Engineer: The target is transthyretin-like protein 5 from Caenorhabditis elegans: LIGNTQSAGVRGKLICNGKPAVGVLVKLYDDDRGIDADDLMASGKTNGNGDFEISGHEDEVTPIDPKLNIYHDCNDGIKPCQRKFTIKIPDSYINKGKTVRNIYDAGVIQLAGSFPGEGRDCLH

The starting antibody Fv, numbered sequentially along each chain, is: VH: QVQLVQSGAEVKKPGASVKVSCKASGYKFALEKMHWVRQAPGQGLEWMGYIDLLDGDTKYNEKFKGKATMTSDTSASTAYMELSSLRSDDTAVYYCARASDEDNGFYYWGQGTTVTVSS VL: DIVMTQSPSTLSASVGDRVTITCKASQSVDKYLAWYQQKPGKAPKLLISDANKLQSGVPSRFSGSGSGTEFTLTISSLQPDDFATYFCQQVYIFPLTFGQGTKLEIK

Computed backbone of the complex, before any changes:
Amino acid sequence: LIGNTQSAGVRGKLICNGKPAVGVLVKLYDDDRGIDADDLMASGKTNGNGDFEISGHEDEVTPIDPKLNIYHDCNDGIKPCQRKFTIKIPDSYINKGKTVRNIYDAGVIQLAGSFPGEGRDCLH
Amino acid sequence: QVQLVQSGAEVKKPGASVKVSCKASGYKFALEKMHWVRQAPGQGLEWMGYIDLLDGDTKYNEKFKGKATMTSDTSASTAYMELSSLRSDDTAVYYCARASDEDNGFYYWGQGTTVTVSS
Amino acid sequence: DIVMTQSPSTLSASVGDRVTITCKASQSVDKYLAWYQQKPGKAPKLLISDANKLQSGVPSRFSGSGSGTEFTLTISSLQPDDFATYFCQQVYIFPLTFGQGTKLEIK
């Protein structure tokens, strides 16, 4: 099953109230239901312009299910643990092999808004 | 799969320091925060803080500022915690711990490092 | 700091019993509550995250419930392997804090 290497990549720009959201933690995961193996594919932070681009790969028998978690403090007042939300990477952006040919462009994301399924995170 | 292996037990005199290591295997070391938890003999668990292995950012429980210093070596896939100016009440088991993917709990734990401070 | 208070501190029970352990937070922690089992000489083992999400490899006799300030861990039919100390932990606000523990002993 050596030929089951799969990759995904994602890029975007994060803003908070019209200004670049700098140093925002982003993590790319393979959503591997019911298995306790480590699913983290990549991690990074936004640069001075609020931009990020991360990519990673996994060896799996079944198709990977990539998702992007964004952990931030936009409009979070008192600085408790971070706000977290998830963006699913479309299946058409899964690449065979380690090389990401189709990077998913998540666009410009205004962090001040609310996101379905949004939560809090102290641990990641 | 994911495994956290800590350095062995230490016996120290008061006033000394100790550096506990936690080596990660089976995952990308620099991608997840590493937390430290202590447990004094017969006592409960106490969160000490974390180091973000991506950029070295730390957060300490205020109780342990000045006592504990967390560092990392990404190339060795290893996190460290140094305890300074040891006193007898620093005697405890020290664990490294890490969350899994989306879970809001510490799924992965090192085996613990017993530090004994006695004169 | 959020104080996590467990009750009871010690619980004596027999194999087959239904056991409930309570964890109370000094202020709301929403759903961000984890339960751990710890046996002597071993690291804690995560049983439940997000108040009621059972972890992979944890027997279905374990369950969690609650939100806000009050949470319970239930073992529906106690087995010999379940005699251990149990801790709750809030992961909502720093510093992360654990309950003081509940020691579950054989009667």
């Amino acid at each position: 099953l050596i030929g089951n290497t799969q990759s995904a990549g994602v890029r975007g720009k994060l803003i908070c109230n019209g200004k670049p959201a700098v140093g925002v933690l982003v993590k790319l995961y393979d959503d591997d239901r019911g298995i306790d193996a480590d699913d983290l594919m990549a991690s990074g932070k936004t640069n001075g312009n609020g931009d990020f681009e991360i990519s990673g790969h996994e060896d799996e028998v079944t198709p990977i299910d990539p998702k992007l978690n964004i952990y931030h403090d936009c409009n979070d007042g008192i600085k408790p643990c971070q706000r977290k939300f998830t963006i699913k990477i479309p299946d058409s952006y899964i690449n065979k092999g380690k090389t990401v040919r189709n990077i998913y462009d998540a666009g410009v994301i205004q962090l001040a808004g609310s996101f379905p399924g949004e939560g809090r995170d102290c641990l990641h | 799969q994911v495994q956290l292996v800590q350095s062995g037990a230490e016996v120290k005199k008061p006033g000394a320091s100790v550096k506990v290591s936690c080596k990660a295997s089976g995952y990308k070391f620099a991608l997840e925060k590493m937390h430290w938890v202590r447990q004094a003999p017969g006592q409960g668990l106490e969160w000490m803080g974390y180091i973000d292995l991506l950029d070295g950012d730390t957060k300490y429980n205020e109780k342990f500022k000045g006592k504990a210093t967390m560092t990392s070596d990404t190339s060795a896939s290893t996190a460290y915690m140094e305890l300074s100016s040891l006193r007898s009440d620093d005697t405890a088991v020290y664990y490294c711990a890490r969350a899994s993917d989306e879970d809001n709990g510490f799924y992965y734990w090192g085996q613990g490092t017993t530090v004994t401070v006695s004169s | 700091d959020i104080v996590m208070t467990q009750s009871p501190s010690t619980l004596s029970a027999s194999v087959g019993d239904r056991v409930t352990i309570t964890c109370k937070a000094s202020q709301s922690v929403d759903k961000y509550l984890a339960w751990y089992q710890q046996k002597p000489g071993k690291a804690p083992k995560l049983l439940i995250s997000d108040a009621n999400k059972l972890q992979s490899g944890v027997p279905s006799r374990f369950s969690g419930s609650g939100s806000g300030t009050e949470f319970t861990l239930t073992i529906s039919s106690l087995q010999p392997d379940d005699f251990a100390t149990y801790f709750c932990q809030q992961v909502y606000i720093f510093p992360l804090t654990f309950g003081q523990g509940t020691k579950l002993e054989i009667k």

Analyst: All structures and outcomes here come from comparing computed predictions, not from measurements.

Engineer: What happens with heavy-chain leucine 31 to tryptophan and asparagine 104 to valine?

Analyst: The modelled interaction gets far weaker than the starting design's. Leu31 rests against target Leu40, Ala42 and Ser43, while Asn104 only grazes the target's C-terminal end. Tryptophan may be too bulky, but the variant cannot be placed reliably, so the cause is unclear.

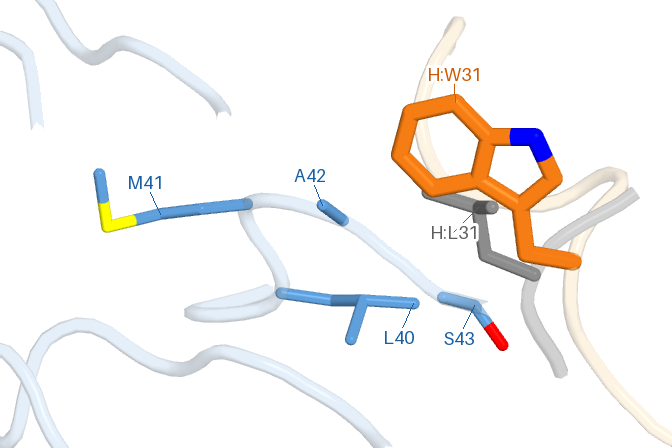
Heavy-chain leucine 31 to tryptophan near target Leu40 and Ser43, with the old side chain gray, the new orange and target residues blue. Each close-up shows one of several predicted models, with close polar atoms joined by dashes; the text goes by what most predictions agree on, which may be fewer bonds.

Engineer: And heavy-chain glutamate 32 to methionine with aspartate 101 to glutamine?

Analyst: Predicted affinity is about the same, so the starting design stays. Met32 gives up a salt bridge to target Lys27 and a hydrogen bond to Tyr29, while Gln101 gains hydrogen bonds to target Tyr71 and His124. Both remove negative charge near target aspartates, so gains and losses may cancel.

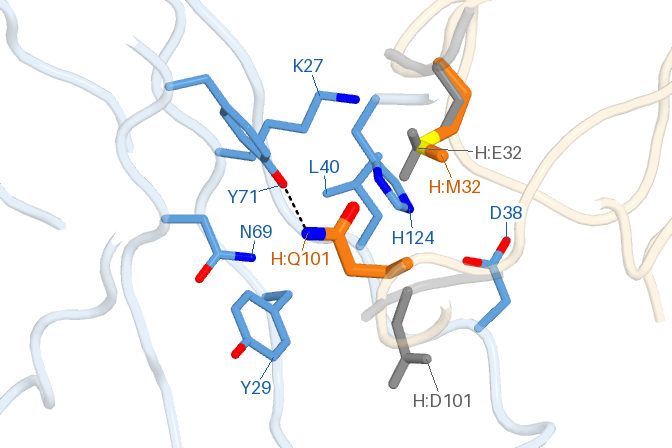
Heavy-chain glutamate 32 to methionine and aspartate 101 to glutamine, near target Lys27, Tyr29 and Tyr71.

Engineer: What about heavy-chain glycine 105 to tryptophan and tyrosine 108 to valine?

Analyst: The calculation strongly disfavors them. Both original residues make only marginal contact, and no dependable binding arrangement emerges for the variant. The loop may need glycine's small size or flexibility, but the contacts cannot establish that.

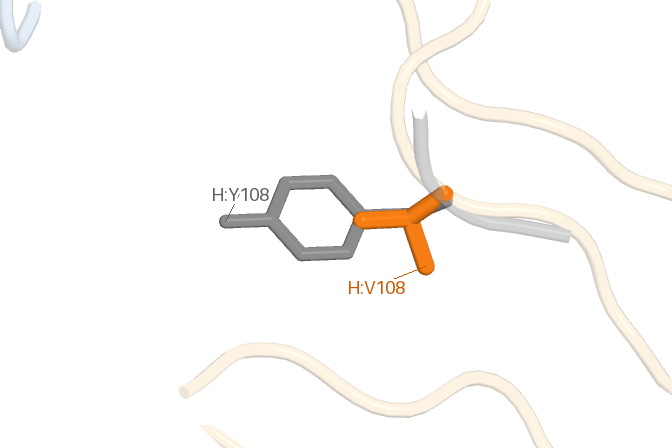
Heavy-chain tyrosine 108 to valine, with the old binder overlaid on the new pose and no target residue close enough to draw.

Engineer: Suppose we combine heavy-chain glutamate 32 to tryptophan and leucine 54 to serine with light-chain phenylalanine 94 to lysine?

Analyst: That comes out level with the start and is not kept. Trp32 still touches target Leu40 but loses glutamate's polar bonds, and Ser54 lets go of the target strand from Ser43 to Lys45. Lys94 adds contact with target Pro80, and heavy-chain Lys28 gains a salt bridge to target Glu58, perhaps compensating.

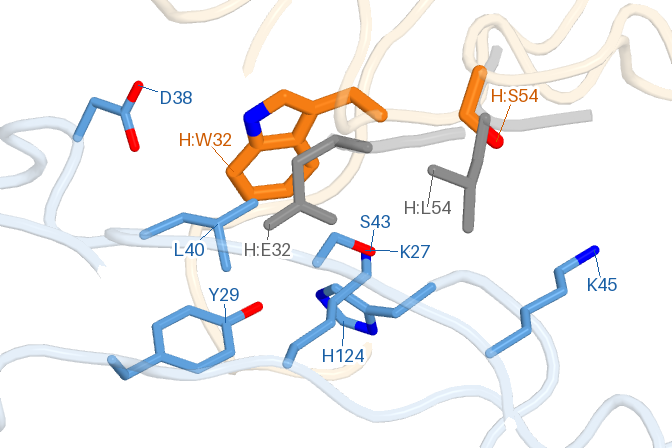
Heavy-chain glutamate 32 to tryptophan and leucine 54 to serine, near target Leu40, Ser43 and Lys45.

Engineer: Heavy-chain aspartate 103 to serine and asparagine 104 to histidine?

Analyst: The modelled interaction hardly changes, and the start remains the best design so far. Both positions only skim target Leu123 and His124 before and after, which suggests these side chains contribute little directly.

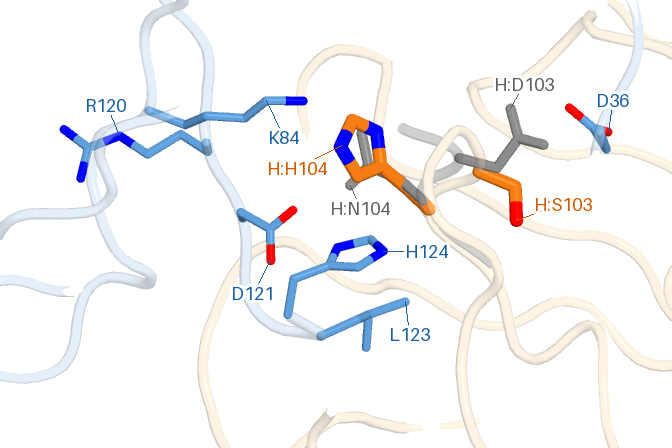
Heavy-chain aspartate 103 to serine and asparagine 104 to histidine, near target Leu123 and His124.

Engineer: How about light-chain isoleucine 93 to tyrosine and phenylalanine 94 to tyrosine?

Analyst: This pair is expected to enhance affinity and becomes the best design so far. Tyr93 lies against target Lys79 as well as Pro80. Tyr94 keeps the ring contacts with target Cys81 and Cys122, adds Pro80, and hydrogen-bonds to the Cys122 backbone, which phenylalanine's side chain has no hydroxyl to do. Either mutation could carry the gain.

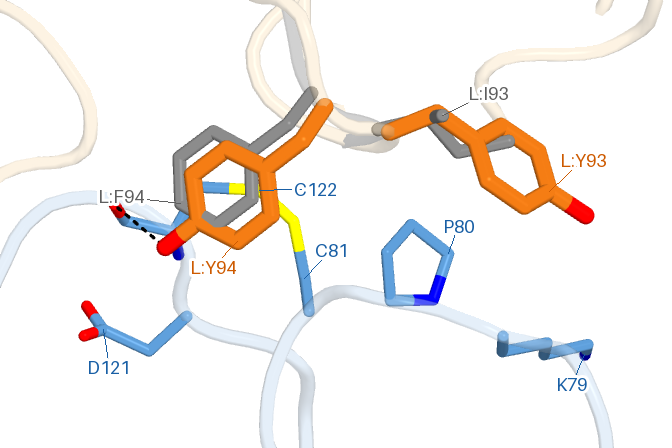
Light-chain isoleucine 93 and phenylalanine 94 to tyrosines, near target Lys79, Pro80 and Cys122.

Engineer: From there, what do heavy-chain tyrosine 108 to arginine and light-chain tyrosine 32 to leucine do?

Analyst: They probably weaken the modelled interaction, so neither is kept. Arg108 gains a salt bridge to target Asp38, but Leu32 loses tyrosine's packing on target Arg120 and the hydrogen bond to its backbone. That loss may outweigh the new charge pair.

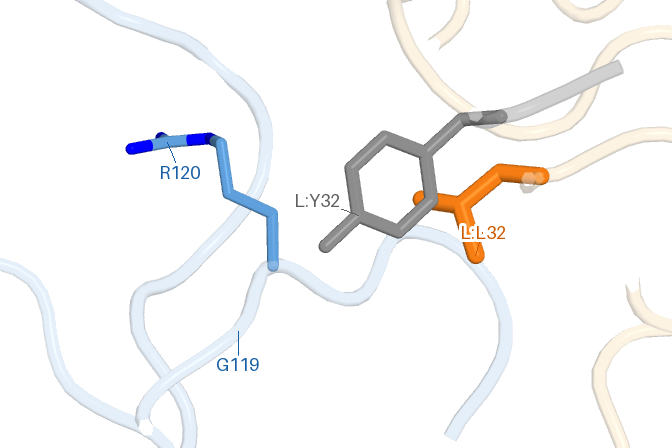
Light-chain tyrosine 32 to leucine, near target Gly119 and Arg120.

Engineer: And heavy-chain glutamate 32 to histidine with leucine 54 to glutamine?

Analyst: The variant outperforms the best design so far in silico, and both mutations carry forward. Gln54 hydrogen-bonds to target Ser43 and the Gly44 backbone, where leucine offers only packing. His32 keeps target Leu40 but loses the bonds to Lys27 and Tyr29. The new hydrogen bonds or less negative charge beside the target's acidic loop may help, though other replacements of Glu32 bring no net gain in their combinations.

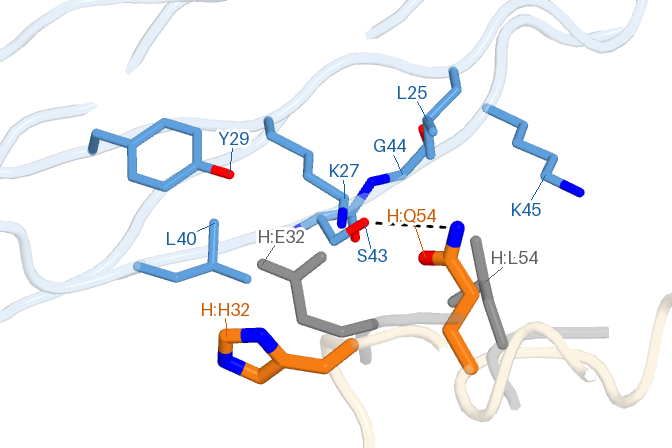
Heavy-chain glutamate 32 to histidine and leucine 54 to glutamine, near target Leu40, Ser43 and Gly44.

Engineer: What follows from heavy-chain histidine 35 to threonine and light-chain tyrosine 92 to aspartate?

Analyst: Predicted affinity falls sharply, and the pair is dropped. His35 packs against target Leu123 and hydrogen-bonds to its backbone, whereas threonine makes no lasting contact. Asp92 loses tyrosine's packing on target Arg120 and the backbone pairing with Cys81. The shorter residues seem to release two holds at once.

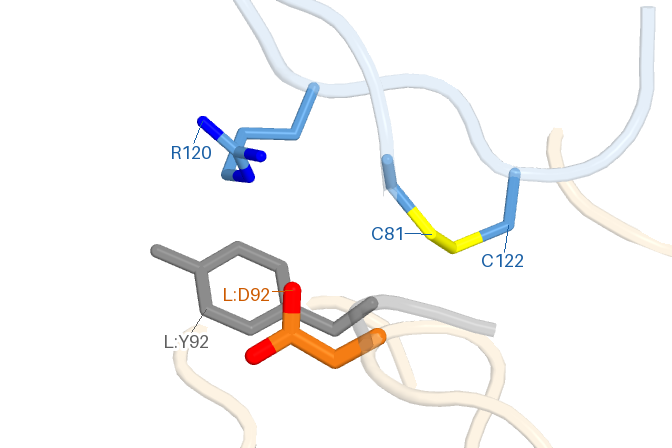
Light-chain tyrosine 92 to aspartate, near target Cys81, Arg120 and Cys122.

Engineer: How do heavy-chain glutamine 54 to leucine, serine 100 to glycine and aspartate 103 to glutamate fare?

Analyst: The calculation slightly favors them, making this the best design so far. Leu54 trades glutamine's hydrogen bonds for packing along target Ser43, Gly44 and Lys45. Positions 100 and 103 keep their bonds to target His124, which use the binder's backbone and so can survive side-chain changes. No single mutation can be credited.

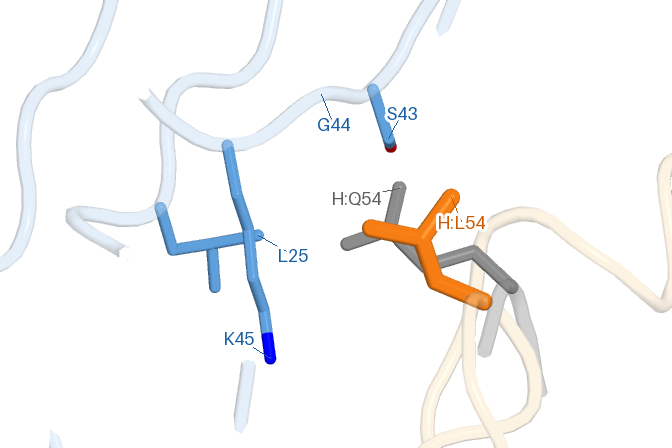
Heavy-chain glutamine 54 to leucine, near target Ser43, Gly44 and Lys45.

Engineer: Heavy-chain glutamate 102 to aspartate with light-chain tyrosine 93 to glycine?

Analyst: That probably underperforms in silico and is set aside. Asp102 retains target Tyr29, Lys67 and Asn69, avoids the like charge of Asp31, and adds a salt bridge to Lys84. Gly93, however, has no side chain to cover target Lys79 and Pro80, which looks like the likelier cost.

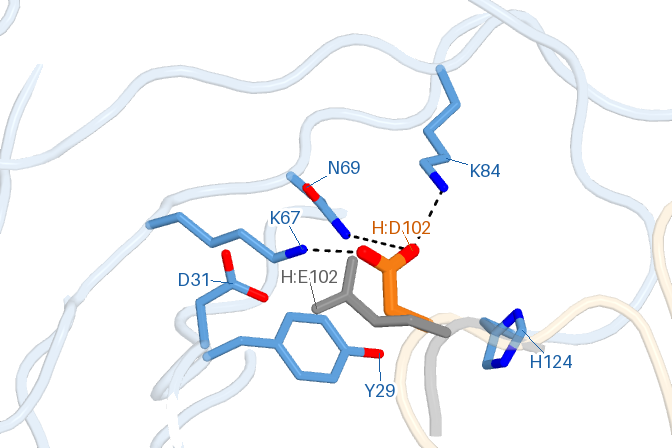
Heavy-chain glutamate 102 to aspartate, near target Tyr29, Lys67 and Lys84.

Engineer: What about heavy-chain aspartate 55 to glutamine and aspartate 57 to tryptophan?

Analyst: The modelled interaction gets much weaker, so both are discarded. Neutral Gln55 loses the salt bridge to target Lys45, and the bridge from heavy-chain Asp52 goes too. Trp57 finds no stable partner in place of aspartate's faint contact. This suggests that the lysine needs its acidic neighbors.

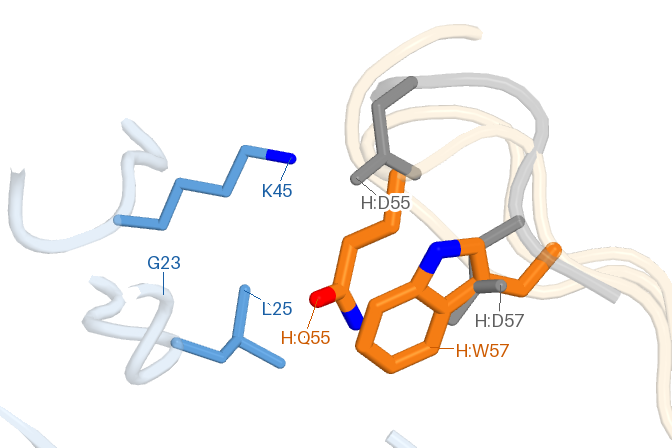
Heavy-chain aspartate 55 to glutamine and aspartate 57 to tryptophan, with target Leu25 and Lys45.

Engineer: And heavy-chain glutamate 103 to threonine with tyrosine 107 to histidine?

Analyst: The calculation has no real preference, so the design stays as it is. Thr103 preserves the backbone hydrogen bond to target His124. Tyr107 only brushes target Ile35 and Asp36, so histidine apparently has little to lose.

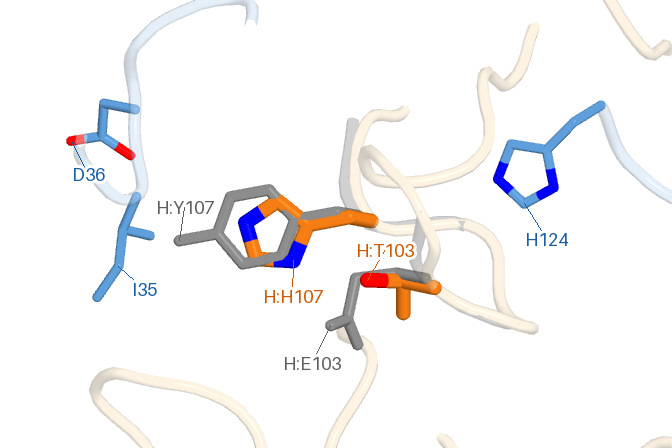
Heavy-chain glutamate 103 to threonine and tyrosine 107 to histidine, with target Ile35, Asp36 and His124.

Engineer: What do light-chain tyrosine 92 to glutamate and tyrosine 93 to isoleucine give?

Analyst: Expected affinity is essentially unchanged, and neither is adopted. Unlike the earlier aspartate, the longer Glu92 keeps both the packing on target Arg120 and the backbone bond with Cys81. Ile93 loses target Pro80 but still reaches Lys79. Neither position seems to require an aromatic ring.

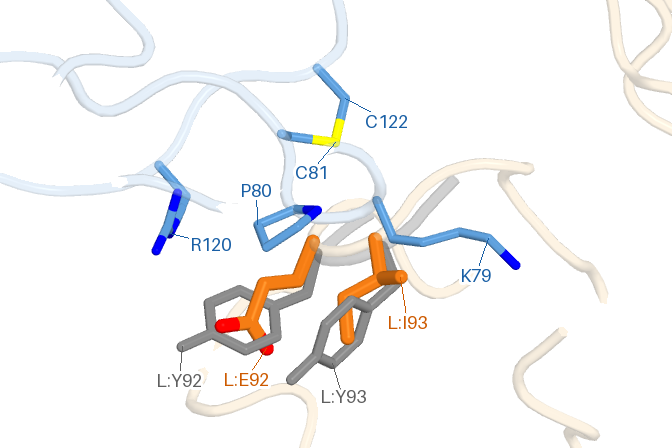
Light-chain tyrosine 92 to glutamate and tyrosine 93 to isoleucine, near target Lys79, Cys81 and Arg120.

Engineer: And light-chain tyrosine 92 to glutamate with tyrosine 94 to leucine?

Analyst: This is expected to reduce affinity and is not kept. Leu94 packs against target Pro80, Cys81 and Cys122 but loses the hydrogen bonds to the Lys79 and Cys122 backbones. Glu92 also loses its bond to target Cys81. Since the previous variant tolerates Glu92, suspicion falls on Leu94.

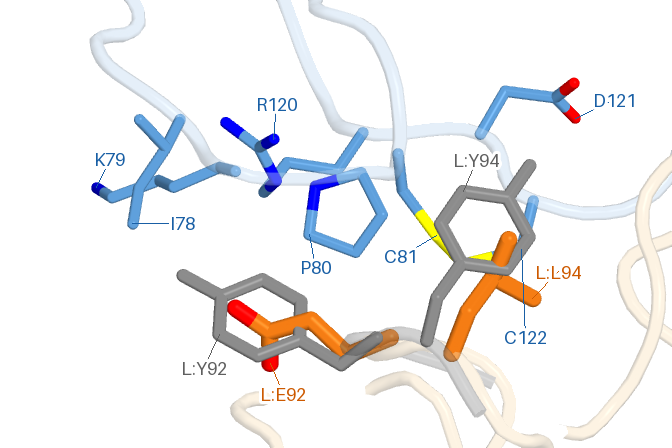
Light-chain tyrosine 92 to glutamate and tyrosine 94 to leucine, near target Lys79, Cys81 and Cys122.

Engineer: Suppose heavy-chain glycine 100 to serine accompanies light-chain tyrosine 93 to isoleucine and tyrosine 94 to leucine?

Analyst: The variant underperforms in silico and is dropped. Ser100 keeps the backbone bond to target His124, and Ile93 retains target Pro80 but not Lys79. Leu94 again lacks both of tyrosine's hydrogen bonds, suggesting that packing alone is insufficient there.

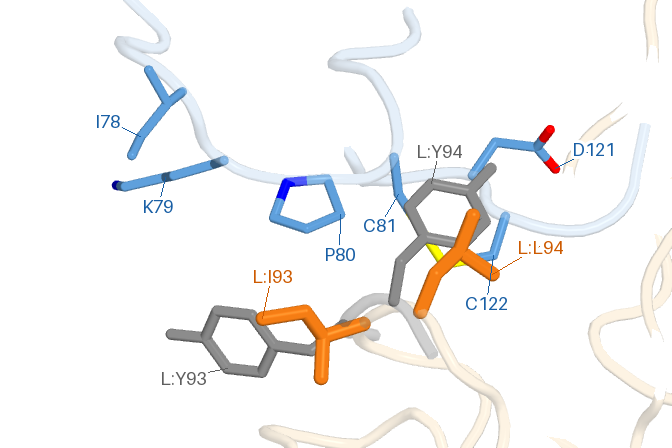
Light-chain tyrosine 93 to isoleucine and tyrosine 94 to leucine, near target Lys79, Pro80 and Cys122.

Engineer: How about heavy-chain aspartate 101 to histidine with light-chain tyrosine 93 to tryptophan and tyrosine 94 to leucine?

Analyst: The calculation disfavors it, so nothing carries forward. His101 removes repulsion with target Asp38 and Asp39 and hydrogen-bonds to the latter, while Trp93 preserves tyrosine's packing. Those changes look harmless, leaving the hydrogen bonds missing from Leu94 as the plausible cost.

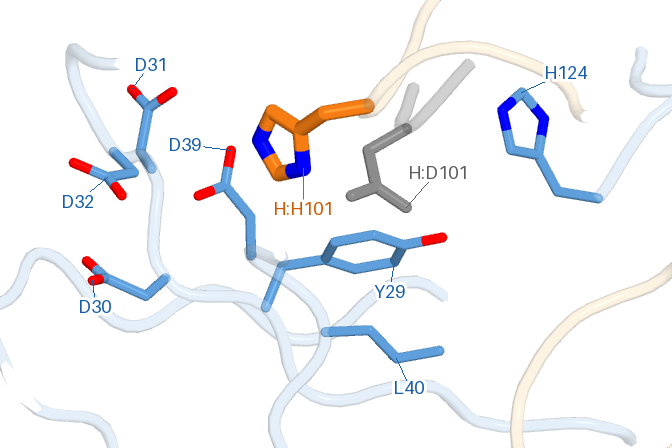
Heavy-chain aspartate 101 to histidine, near target Tyr29 and Asp39.

Engineer: Heavy-chain histidine 32 to glutamate and tyrosine 107 to aspartate, plus light-chain tyrosine 93 to isoleucine?

Analyst: The modelled interaction gets weaker, and the variant is set aside. In the best design so far, His32 hydrogen-bonds to target Asp38, and glutamate puts a like charge there instead. Asp107 makes no sustained contact, and Ile93 loses target Pro80. Ile93 is tolerated in an earlier variant, so added negative charge near the acidic loop is the likelier cause.

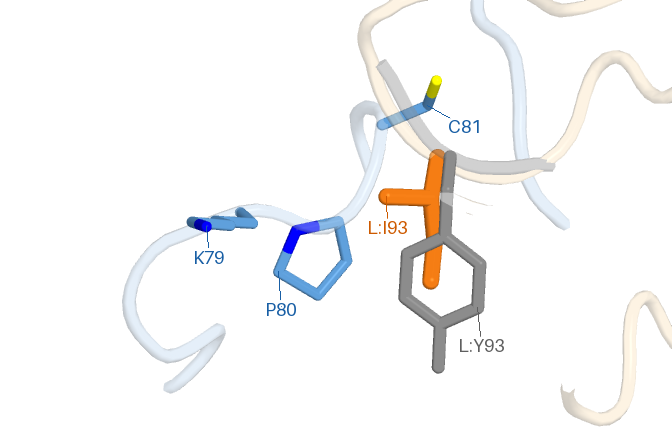
Light-chain tyrosine 93 to isoleucine, near target Lys79, Pro80 and Cys81.

Engineer: And heavy-chain lysine 28 to methionine with light-chain tyrosine 94 to glutamate?

Analyst: These are expected to reduce affinity and are not kept. Met28 touches target Met41 but loses the salt bridge to Glu58 and hydrogen bonds to Asp38 and Leu40. Glu94 loses both hydrogen bonds and retains only packing on target Cys81. Either mutation could account for the decline.

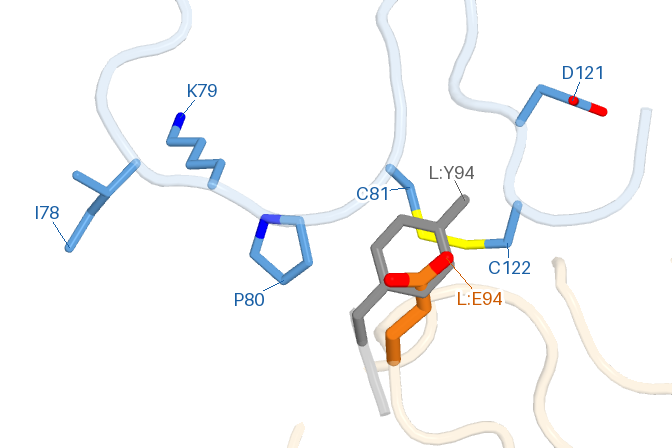
Light-chain tyrosine 94 to glutamate, near target Lys79, Cys81 and Cys122.

Engineer: Which design is best overall?

Analyst: It is the one with heavy-chain His32, Gly100 and Glu103 and light-chain Tyr93 and Tyr94, which far outperforms the start in silico and has a confidently predicted interface: VH: QVQLVQSGAEVKKPGASVKVSCKASGYKFALHKMHWVRQAPGQGLEWMGYIDLLDGDTKYNEKFKGKATMTSDTSASTAYMELSSLRSDDTAVYYCARAGDEENGFYYWGQGTTVTVSS VL: DIVMTQSPSTLSASVGDRVTITCKASQSVDKYLAWYQQKPGKAPKLLISDANKLQSGVPSRFSGSGSGTEFTLTISSLQPDDFATYFCQQVYYYPLTFGQGTKLEIK

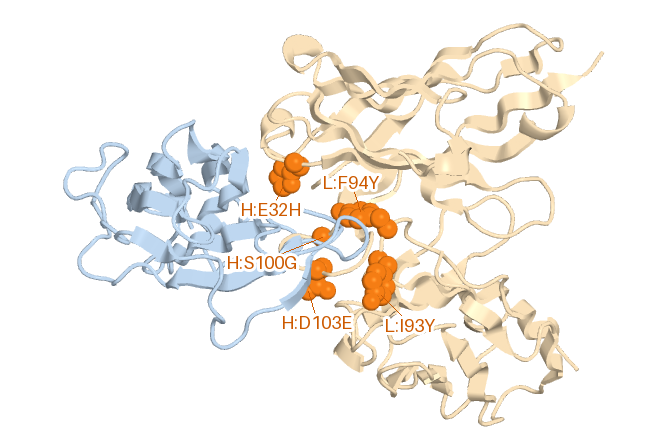
The whole final complex, with the target pale blue, the binder pale orange and side chains that differ from the start as orange spheres.

Engineer: What does this target want from a binder?

Analyst: The predictions favor side chains that both pack and hydrogen-bond to the backbone of the target's C-terminal stretch. Light-chain Tyr94 does this at target Cys122 and has the most consistent support. Light-chain Tyr32 at target Arg120 and heavy-chain His35 at target Leu123 fit the same pattern. Light-chain positions 92 and 93 are more permissive, provided they are large enough to pack.

On the heavy chain, the calculation favors acidic residues at 52 and 55 around target Lys45, lysine at 28 near target Glu58, and histidine over glutamate at 32 beside target Asp38. Leucines at 31 and 54 cover the target strand around Ser43.

The predictions argue against tryptophan at heavy-chain 31 or 105, extra negative charge facing the acidic loop, and leucine or glutamate at light-chain 94. Every variant combines mutations, so these preferences for single positions remain inferences.